Edits to a nanobody designed against a Vibrio fimbrial protein

The target is a fimbrial protein from Vibrio: MIKKLSSFLLMAVFSFSVNAACNKDECVGKGNEVVTSLMVHEGGVYVIPPEGSRNNLDCRLDGHSMTLNHSHPYFKEVYSTILTAMATNNKLMVRIKNGSQGCQVAYARIYY

The starting nanobody, numbered sequentially like the target, is: QVQLQESGGGLVQAGGSLRLSCTTSGFTDSFDELSWFRQAPGEEREFVGAIPRGGDYTDYADSVKGRFTISRDNAKNTFYLQMNSLKTEDTAVYYCAAYVASSSPTDFSFSKYYWGQGTQVTVSS

A model of the two together, with the target as the first chain:
Amino acid sequence: MIKKLSSFLLMAVFSFSVNAACNKDECVGKGNEVVTSLMVHEGGVYVIPPEGSRNNLDCRLDGHSMTLNHSHPYFKEVYSTILTAMATNNKLMVRIKNGSQGCQVAYARIYY
Amino acid sequence: QVQLQESGGGLVQAGGSLRLSCTTSGFTDSFDELSWFRQAPGEEREFVGAIPRGGDYTDYADSVKGRFTISRDNAKNTFYLQMNSLKTEDTAVYYCAAYVASSSPTDFSFSKYYWGQGTQVTVSS
């Protein structure tokens, strides 16, 4: 009865890690994994997507970042969606504008 | 399910114009955007442009900006690609597609395109 603890330790090894990833069109994953760094600046927001796949995006990153410019007609709504996903760590999808300089964010979707 | 049908392809001289149509059915609430792609022989399928479900803005590949325009007629469940100032490089099969995100909060797979059958556009010099 005393030595049943080893069976419970084997169950703990069985973890799945879900990593955020990018393809040609979007990045998807948990909010804190899709957004590895977020920088607010005068022109808008820089969003750094996951290192391992961000170069798959069909657009030209600004350094390592996707960009959400104040000129985006839904800047506040998209920014709020991204922040909410980061705060809740819910699933987030960020769509880019194909071919854009700075990998401009087109829209975002949060899941509950 | 979403179904898409292209029409309006054909032969046109360089400098000419052509309008493609895509009729959608199945369902409107399930997609994020409607898109046009094209594929020349031996090449990968290339993004041409997109219009989101809300219709508030359009997005175009650099190679077609200023020449191509996407529009919608919600009453007909149809969206269009108006192609002007056509070049021989625009020769391709043109596909309409619907970009559909997963509805599941626990399915982390990428969104996928549902494709029409394609319509041939040939631009002669």

All structures and binding effects here are model predictions, and experiments might show something different.

Round 1 introduces D56E and F108R into the binder: predicted binding holds steady versus the parent, the best design so far, and neither edit is kept. E56 rests against target Y74, which D56 only grazes. R108 trades the phenylalanine's contacts with target G29, K30 and K91 for target V18 to A21 and V28, hydrogen bonding to the backbone of target N19. The new contacts may offset those lost.

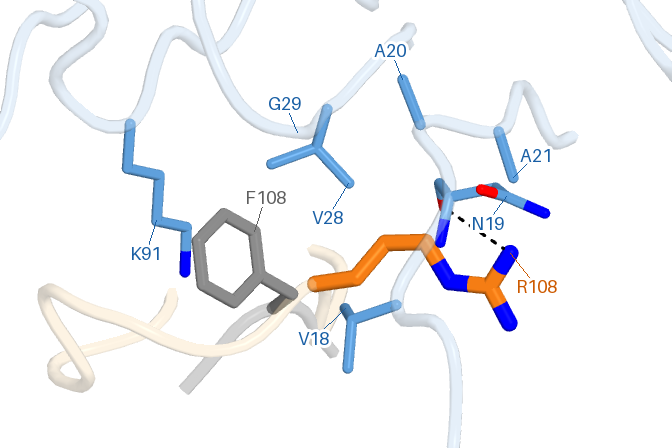
F108R near target N19, V28 and K91, with the old side chain gray, the new one orange and target residues blue. Throughout, dashed lines are the polar contacts of just the one model drawn; a bond that most other predictions lack is treated as absent in the text.

Round 2 tests D56S and S104D. The predicted outcome is essentially no change in affinity. S56 gains a hydrogen bond to target Y74. Binder position 104 keeps its bond to target K91, plausibly because that bond uses the backbone. The parent stays.

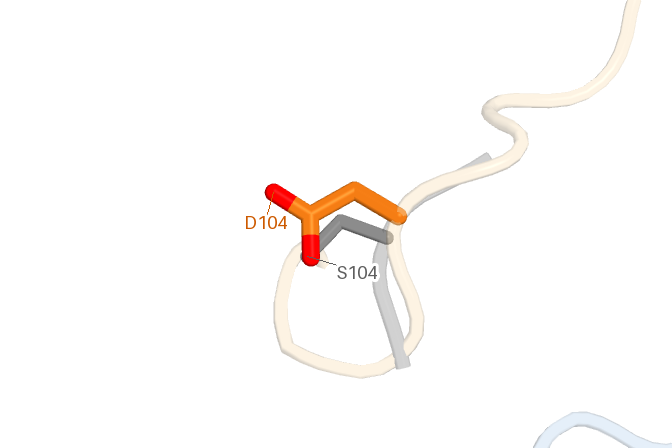
S104D, with no target residue close enough to draw.

In round 3, the S102F and F108H variant shows far poorer predicted binding and is dropped. In the parent, the S102 backbone bonds to target Y111 and F108 lies against target G29, K30 and K91. The variant cannot be placed reliably, so contacts cannot show which edit is responsible.

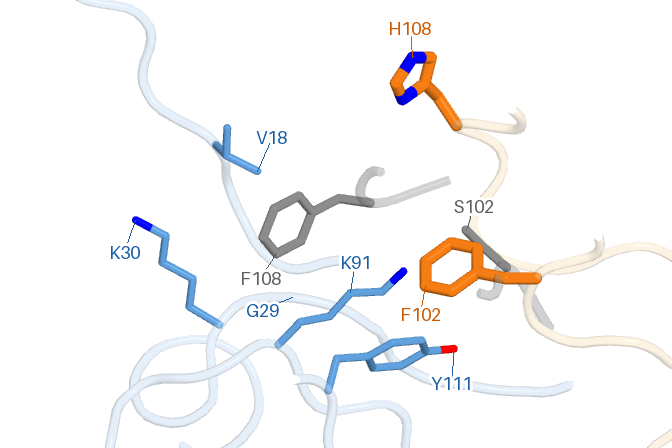
F108H and S102F laid onto the parent's pose, near target G29, K30, K91 and Y111.

Round 4 introduces E33D and Y57F: predicted binding improves over the parent. The shorter D33 keeps the salt bridge to target R95 and the hydrogen bond to target Y107, and now also packs against that tyrosine. F57 adds target H72 and P73 to its contact with target K97. Closer packing may explain the gain, though neither edit is isolated. Both carry forward.

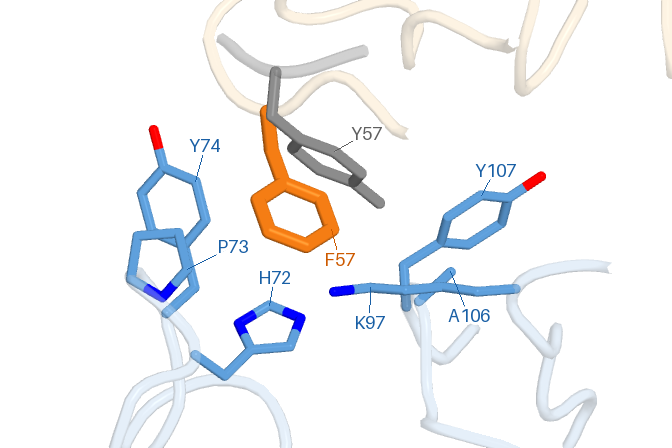
Y57F near target H72, P73, Y74 and K97.

Round 5 tests Y99L and F110S. The predicted outcome is a large loss of affinity. The parent's Y99 contacts target D25, E26 and R95, while F110 covers target A21, C22, N23, E26 and V28. Removing both rings probably strips away important packing, but the variant has no dependable pose to confirm this and is discarded.

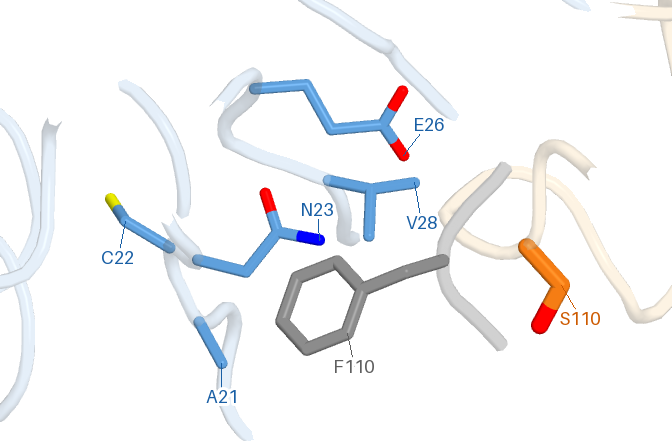
F110S laid onto the parent's pose, near target A21, C22, N23, E26 and V28.

In round 6, the F57Y and Y99F variant shows about the same predicted binding, and the parent stays. Y57 touches the same target residues as F57. F99 loses the hydrogen bond to target E26 but retains its packing, suggesting that the hydroxyl is dispensable in this background.

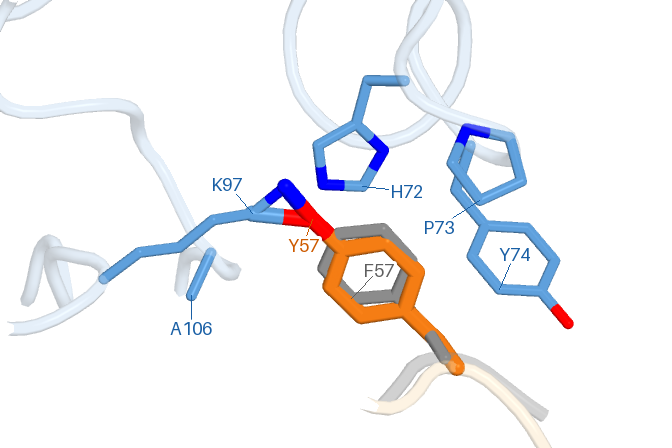
F57Y near target H72, P73 and K97.

Round 7 introduces R53Q and Y99W: predicted binding deteriorates versus the parent, and both are dropped. Q53 removes a positive charge near target R109 but makes no lasting contact. W99 reaches target M93 and loses the bond to target E26, while binder D32 and D33 stop packing against target Y107. The bulkier ring may unsettle its surroundings.

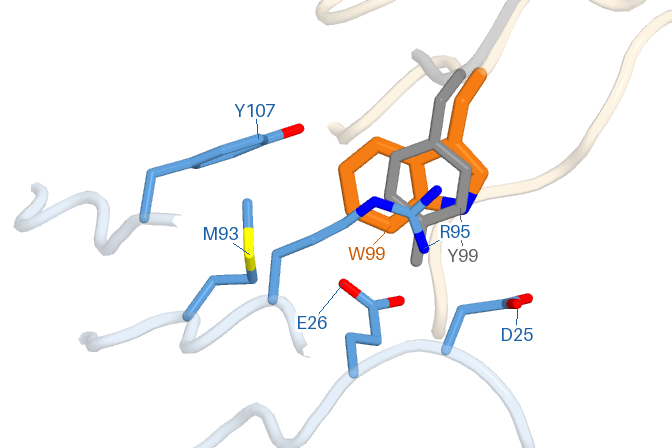
Y99W near target D25, E26, M93 and R95.

Round 8 tests F57I and F110R. The predicted outcome is a steep fall in affinity, so the parent stays. The edits remove one ring from beside target H72, P73 and K97, and replace another with a charge at the patch around target A21 and V28. Lost aromatic packing is a plausible cause, although no reliable pose emerges.

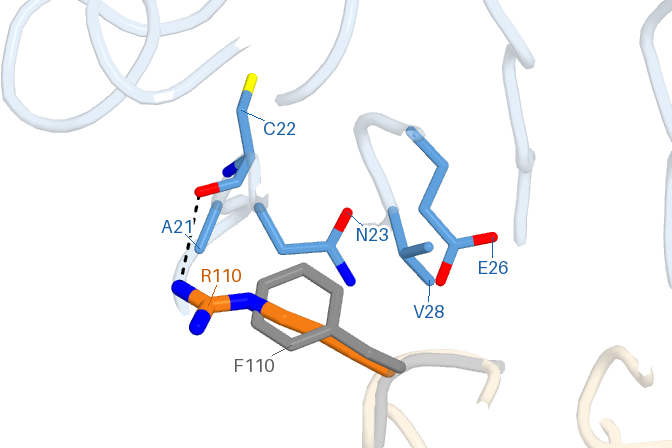
F110R with target A21, C22, N23, E26 and V28.

In round 9, the G54L and D59Y variant shows better predicted binding and becomes the parent. Binder position 54 makes no stable contact before or after. Y59 keeps the aspartate's contact with target K97 and extends to target A106, and binder E44 gains a salt bridge to target K24, although F57 leaves target K97. The tyrosine's broader surface may help, but an indirect effect of L54 remains possible.

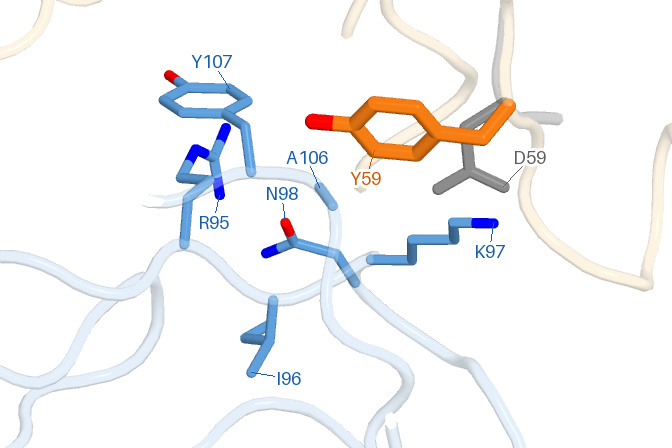
D59Y near target K97, N98 and A106.

Round 10 introduces D32Y and Y59E: predicted binding deteriorates sharply versus the parent, and neither is kept. Y32 loses both the salt bridge to target R109 and the packing against target Y107. E59 bonds to the backbone of target N98 but gives up target A106. Either loss could contribute.

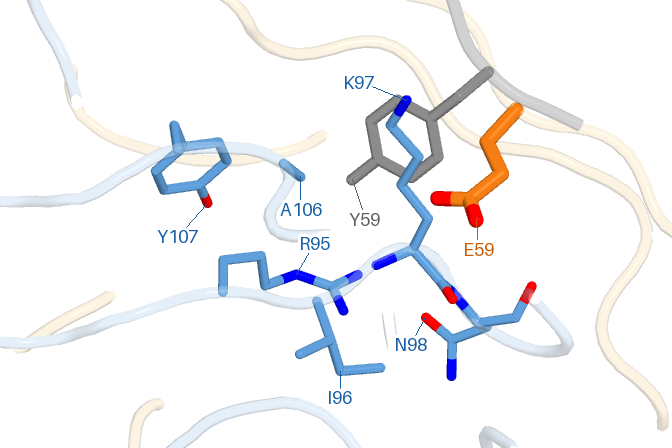
Y59E near target K97, N98 and A106.

Round 11 tests F31I and F57Y. The predicted outcome is little change in affinity, and the parent stays. Neither residue at binder position 31 engages the target steadily. Y57 adds packing against target K97 and A106 and a hydrogen bond to that lysine, so the contacts do not explain the flat result.

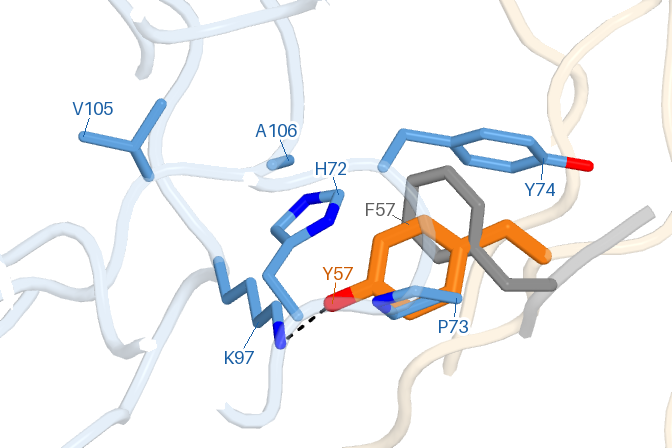
F57Y near target H72, P73, Y74, K97 and A106.

In round 12, the Y59Q and Y99W variant shows much poorer predicted binding and is discarded. Q59, like E59, exchanges target A106 for a bond to the backbone of target N98. W99 spreads onto target M93 and Y107 but lacks the bond to target E26, and binder D33 again loses its packing against target Y107. Wider contact at position 99 apparently does not compensate.

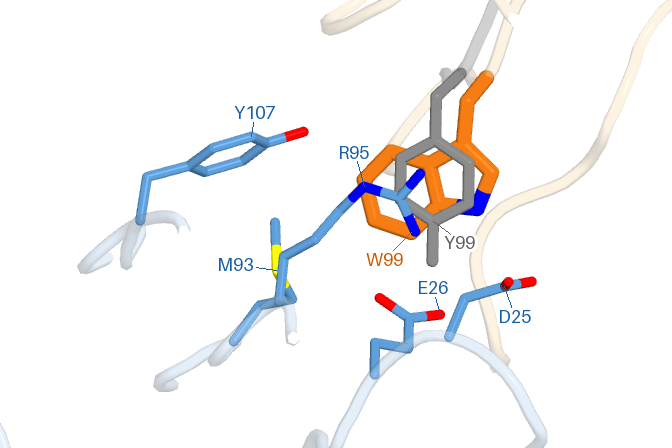
Y99W near target E26, M93, R95 and Y107.

Round 13 introduces A101V and D107N: predicted binding deteriorates versus the parent, which is retained. V101 presses against target R109, which alanine only brushes, and binder D33 loses its packing against target Y107. N107 keeps the backbone bond to target K91 but removes a negative charge near that lysine. Crowding or weaker electrostatic attraction could be responsible.

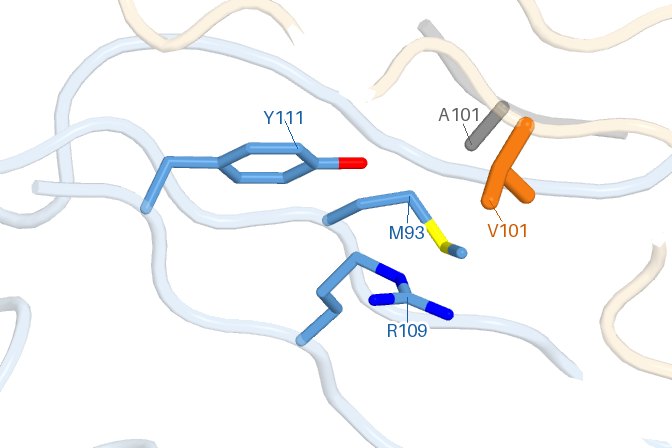
A101V near target M93, R109 and Y111.

Round 14 tests Y99W and D107G. The predicted outcome is a large loss of affinity, and both are dropped. W99 loses contact with target D25 and the bond to target E26. G107 preserves the backbone bond to target K91 but may loosen CDR3. Each tryptophan variant has now cost D33 its packing against target Y107, which suggests the ring is too large.

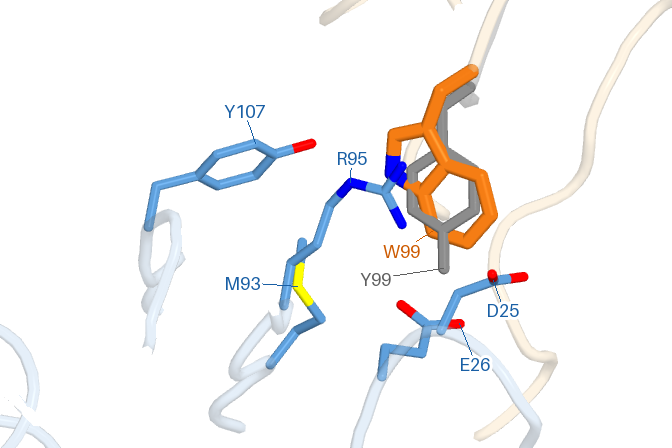
Y99W near target D25, E26 and R95.

In round 15, the Y99Q and F108M variant shows poorer predicted binding and is set aside. Q99 hydrogen bonds to target E26 and R95 but lacks the tyrosine's packing. M108 touches target G29, K30 and K91, as F108 does. Flexible side chains may be weaker substitutes for rigid rings here, though the two effects cannot be separated.

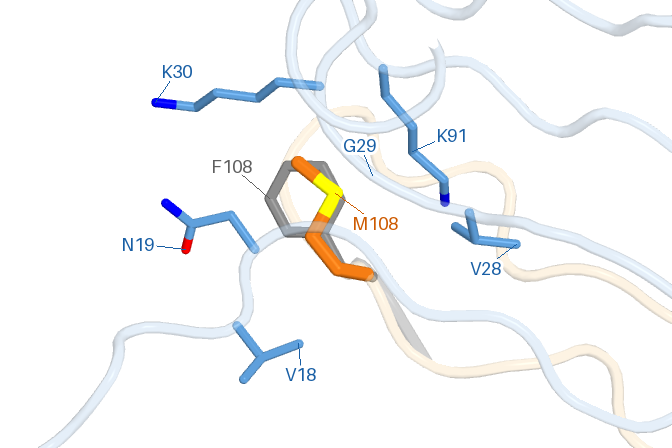
F108M near target G29, K30 and K91.

Round 16 introduces F57D and S102D: predicted binding improves over the parent. D57 gives up target H72 and Y74, stays against target P73 and forms a salt bridge with target K97. D102 keeps the backbone bond to target Y111 and adds a salt bridge to target K91. Pairing acids with these lysines plausibly outweighs the lost ring. Both edits carry forward.

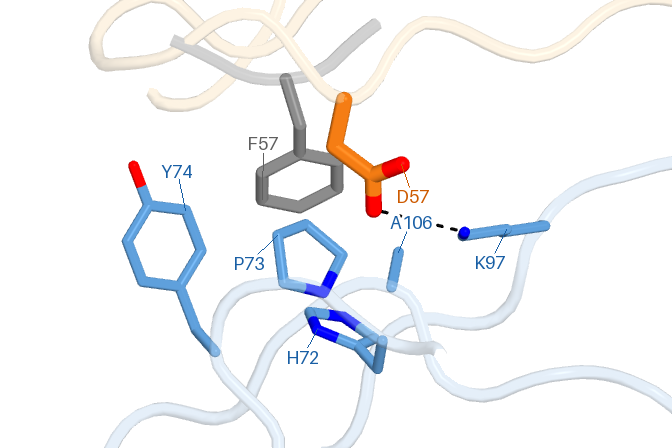
F57D near target H72, P73, Y74 and K97.

Round 17 tests S35A and Y99F. The predicted outcome is a severe loss of affinity, and the parent stays. S35 only skims target R95, and Y99 bonds to target E26. Without these hydroxyls, the variant has no trustworthy pose. Because Y99F is tolerated in round 6, the cause may be S35A, the combination or the altered background.

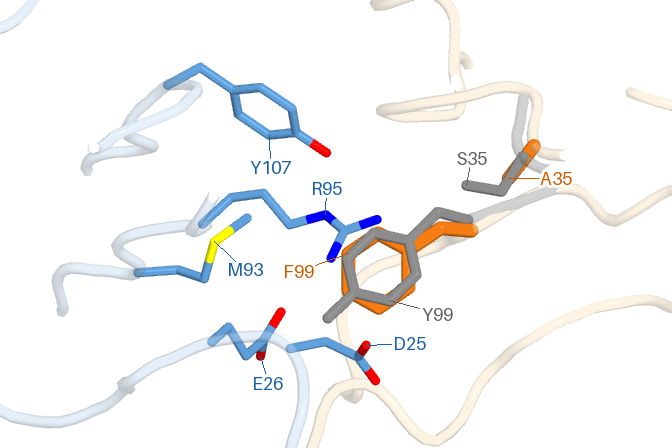
Y99F and S35A laid onto the parent's pose, near target D25, E26 and R95.

In round 18, the D32P and Y99L variant shows poorer predicted binding and is dropped. P32 loses the aspartate's hold on target Y107 and R109. L99 still touches target D25 and R95 but cannot bond to target E26, and binder Y113 loses its bond to target R95. The lost polar interactions together may account for the decline.

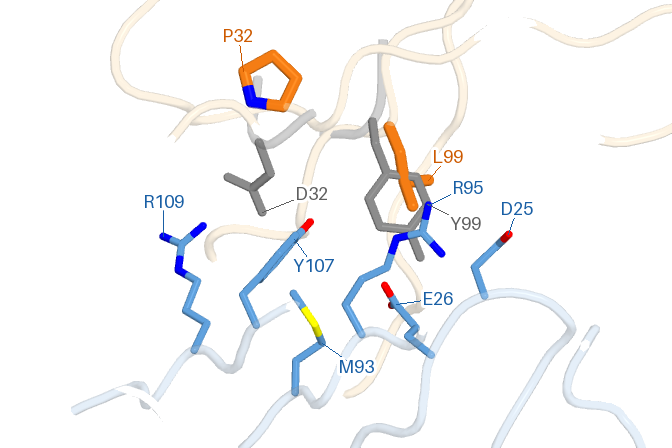
Y99L and D32P near target E26, R95, Y107 and R109.

Round 19 introduces D32F and D57V: predicted binding deteriorates greatly versus the parent, and neither is kept. F32 lies against target Y107 and R109 but cannot form a salt bridge. V57 loses the bridge to target K97 and scarcely reaches target P73. Nonpolar contact seems unable to replace the two charge pairs together.

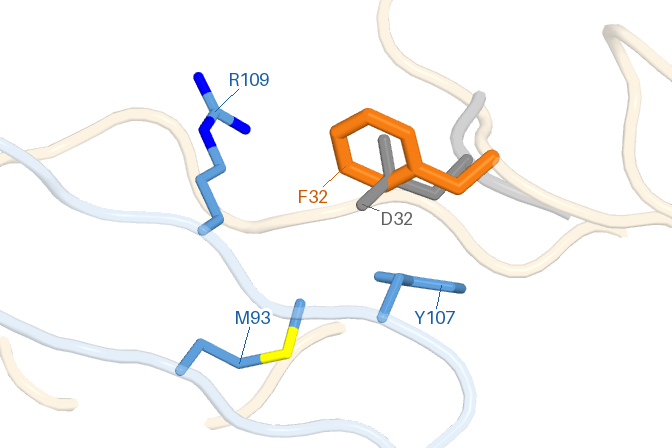
D32F near target M93, Y107 and R109.

The best design overall is that of round 16, which carries E33D, G54L, Y57D, D59Y and S102D relative to the start. It is predicted to bind far better than the starting nanobody, and its interface is modelled with confidence.

Its sequence is: QVQLQESGGGLVQAGGSLRLSCTTSGFTDSFDDLSWFRQAPGEEREFVGAIPRLGDDTYYADSVKGRFTISRDNAKNTFYLQMNSLKTEDTAVYYCAAYVADSSPTDFSFSKYYWGQGTQVTVSS

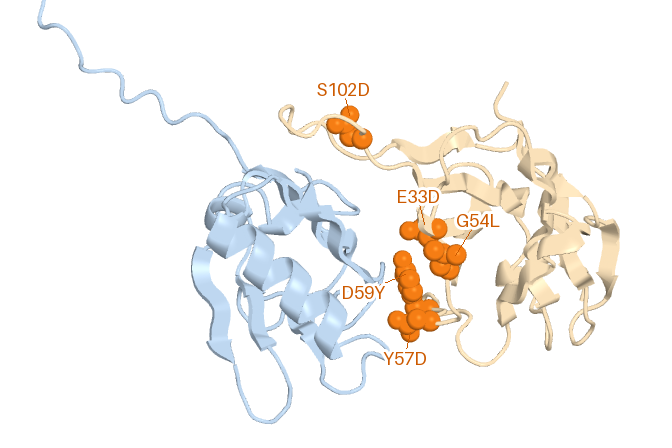
The final complex, with the target pale blue, the binder pale orange and side chains that differ from the start as orange spheres.

The predictions favor a binder that meets this target's basic residues with short acidic side chains: D32 for target R109, D33 for target R95, D57 for target K97 and D102 for target K91. Framework D62 also pairs with target R60. Aromatic residues supply much of the packing, with Y59 against target K97 and N98, Y99 against target D25 and R95 while bonding to target E26, F108 over target G29, K30 and K91, and F110 on the patch around target A21 and V28. Backbone bonds from binder positions 102, 104, 107 and 111 further tie CDR3 to the target.

Because every round pairs two edits, preferences at single positions remain inferences. With that caveat, the predictions disfavor removing the acid at binder position 32, placing tryptophan or a nonaromatic residue at 99, and exchanging the rings at 59 or 110 for polar side chains. They also lean toward keeping S35, a small residue at 101 and the acid at 107. Extra contacts alone do not reliably improve modelled binding, particularly when they cost an existing salt bridge or hydrogen bond.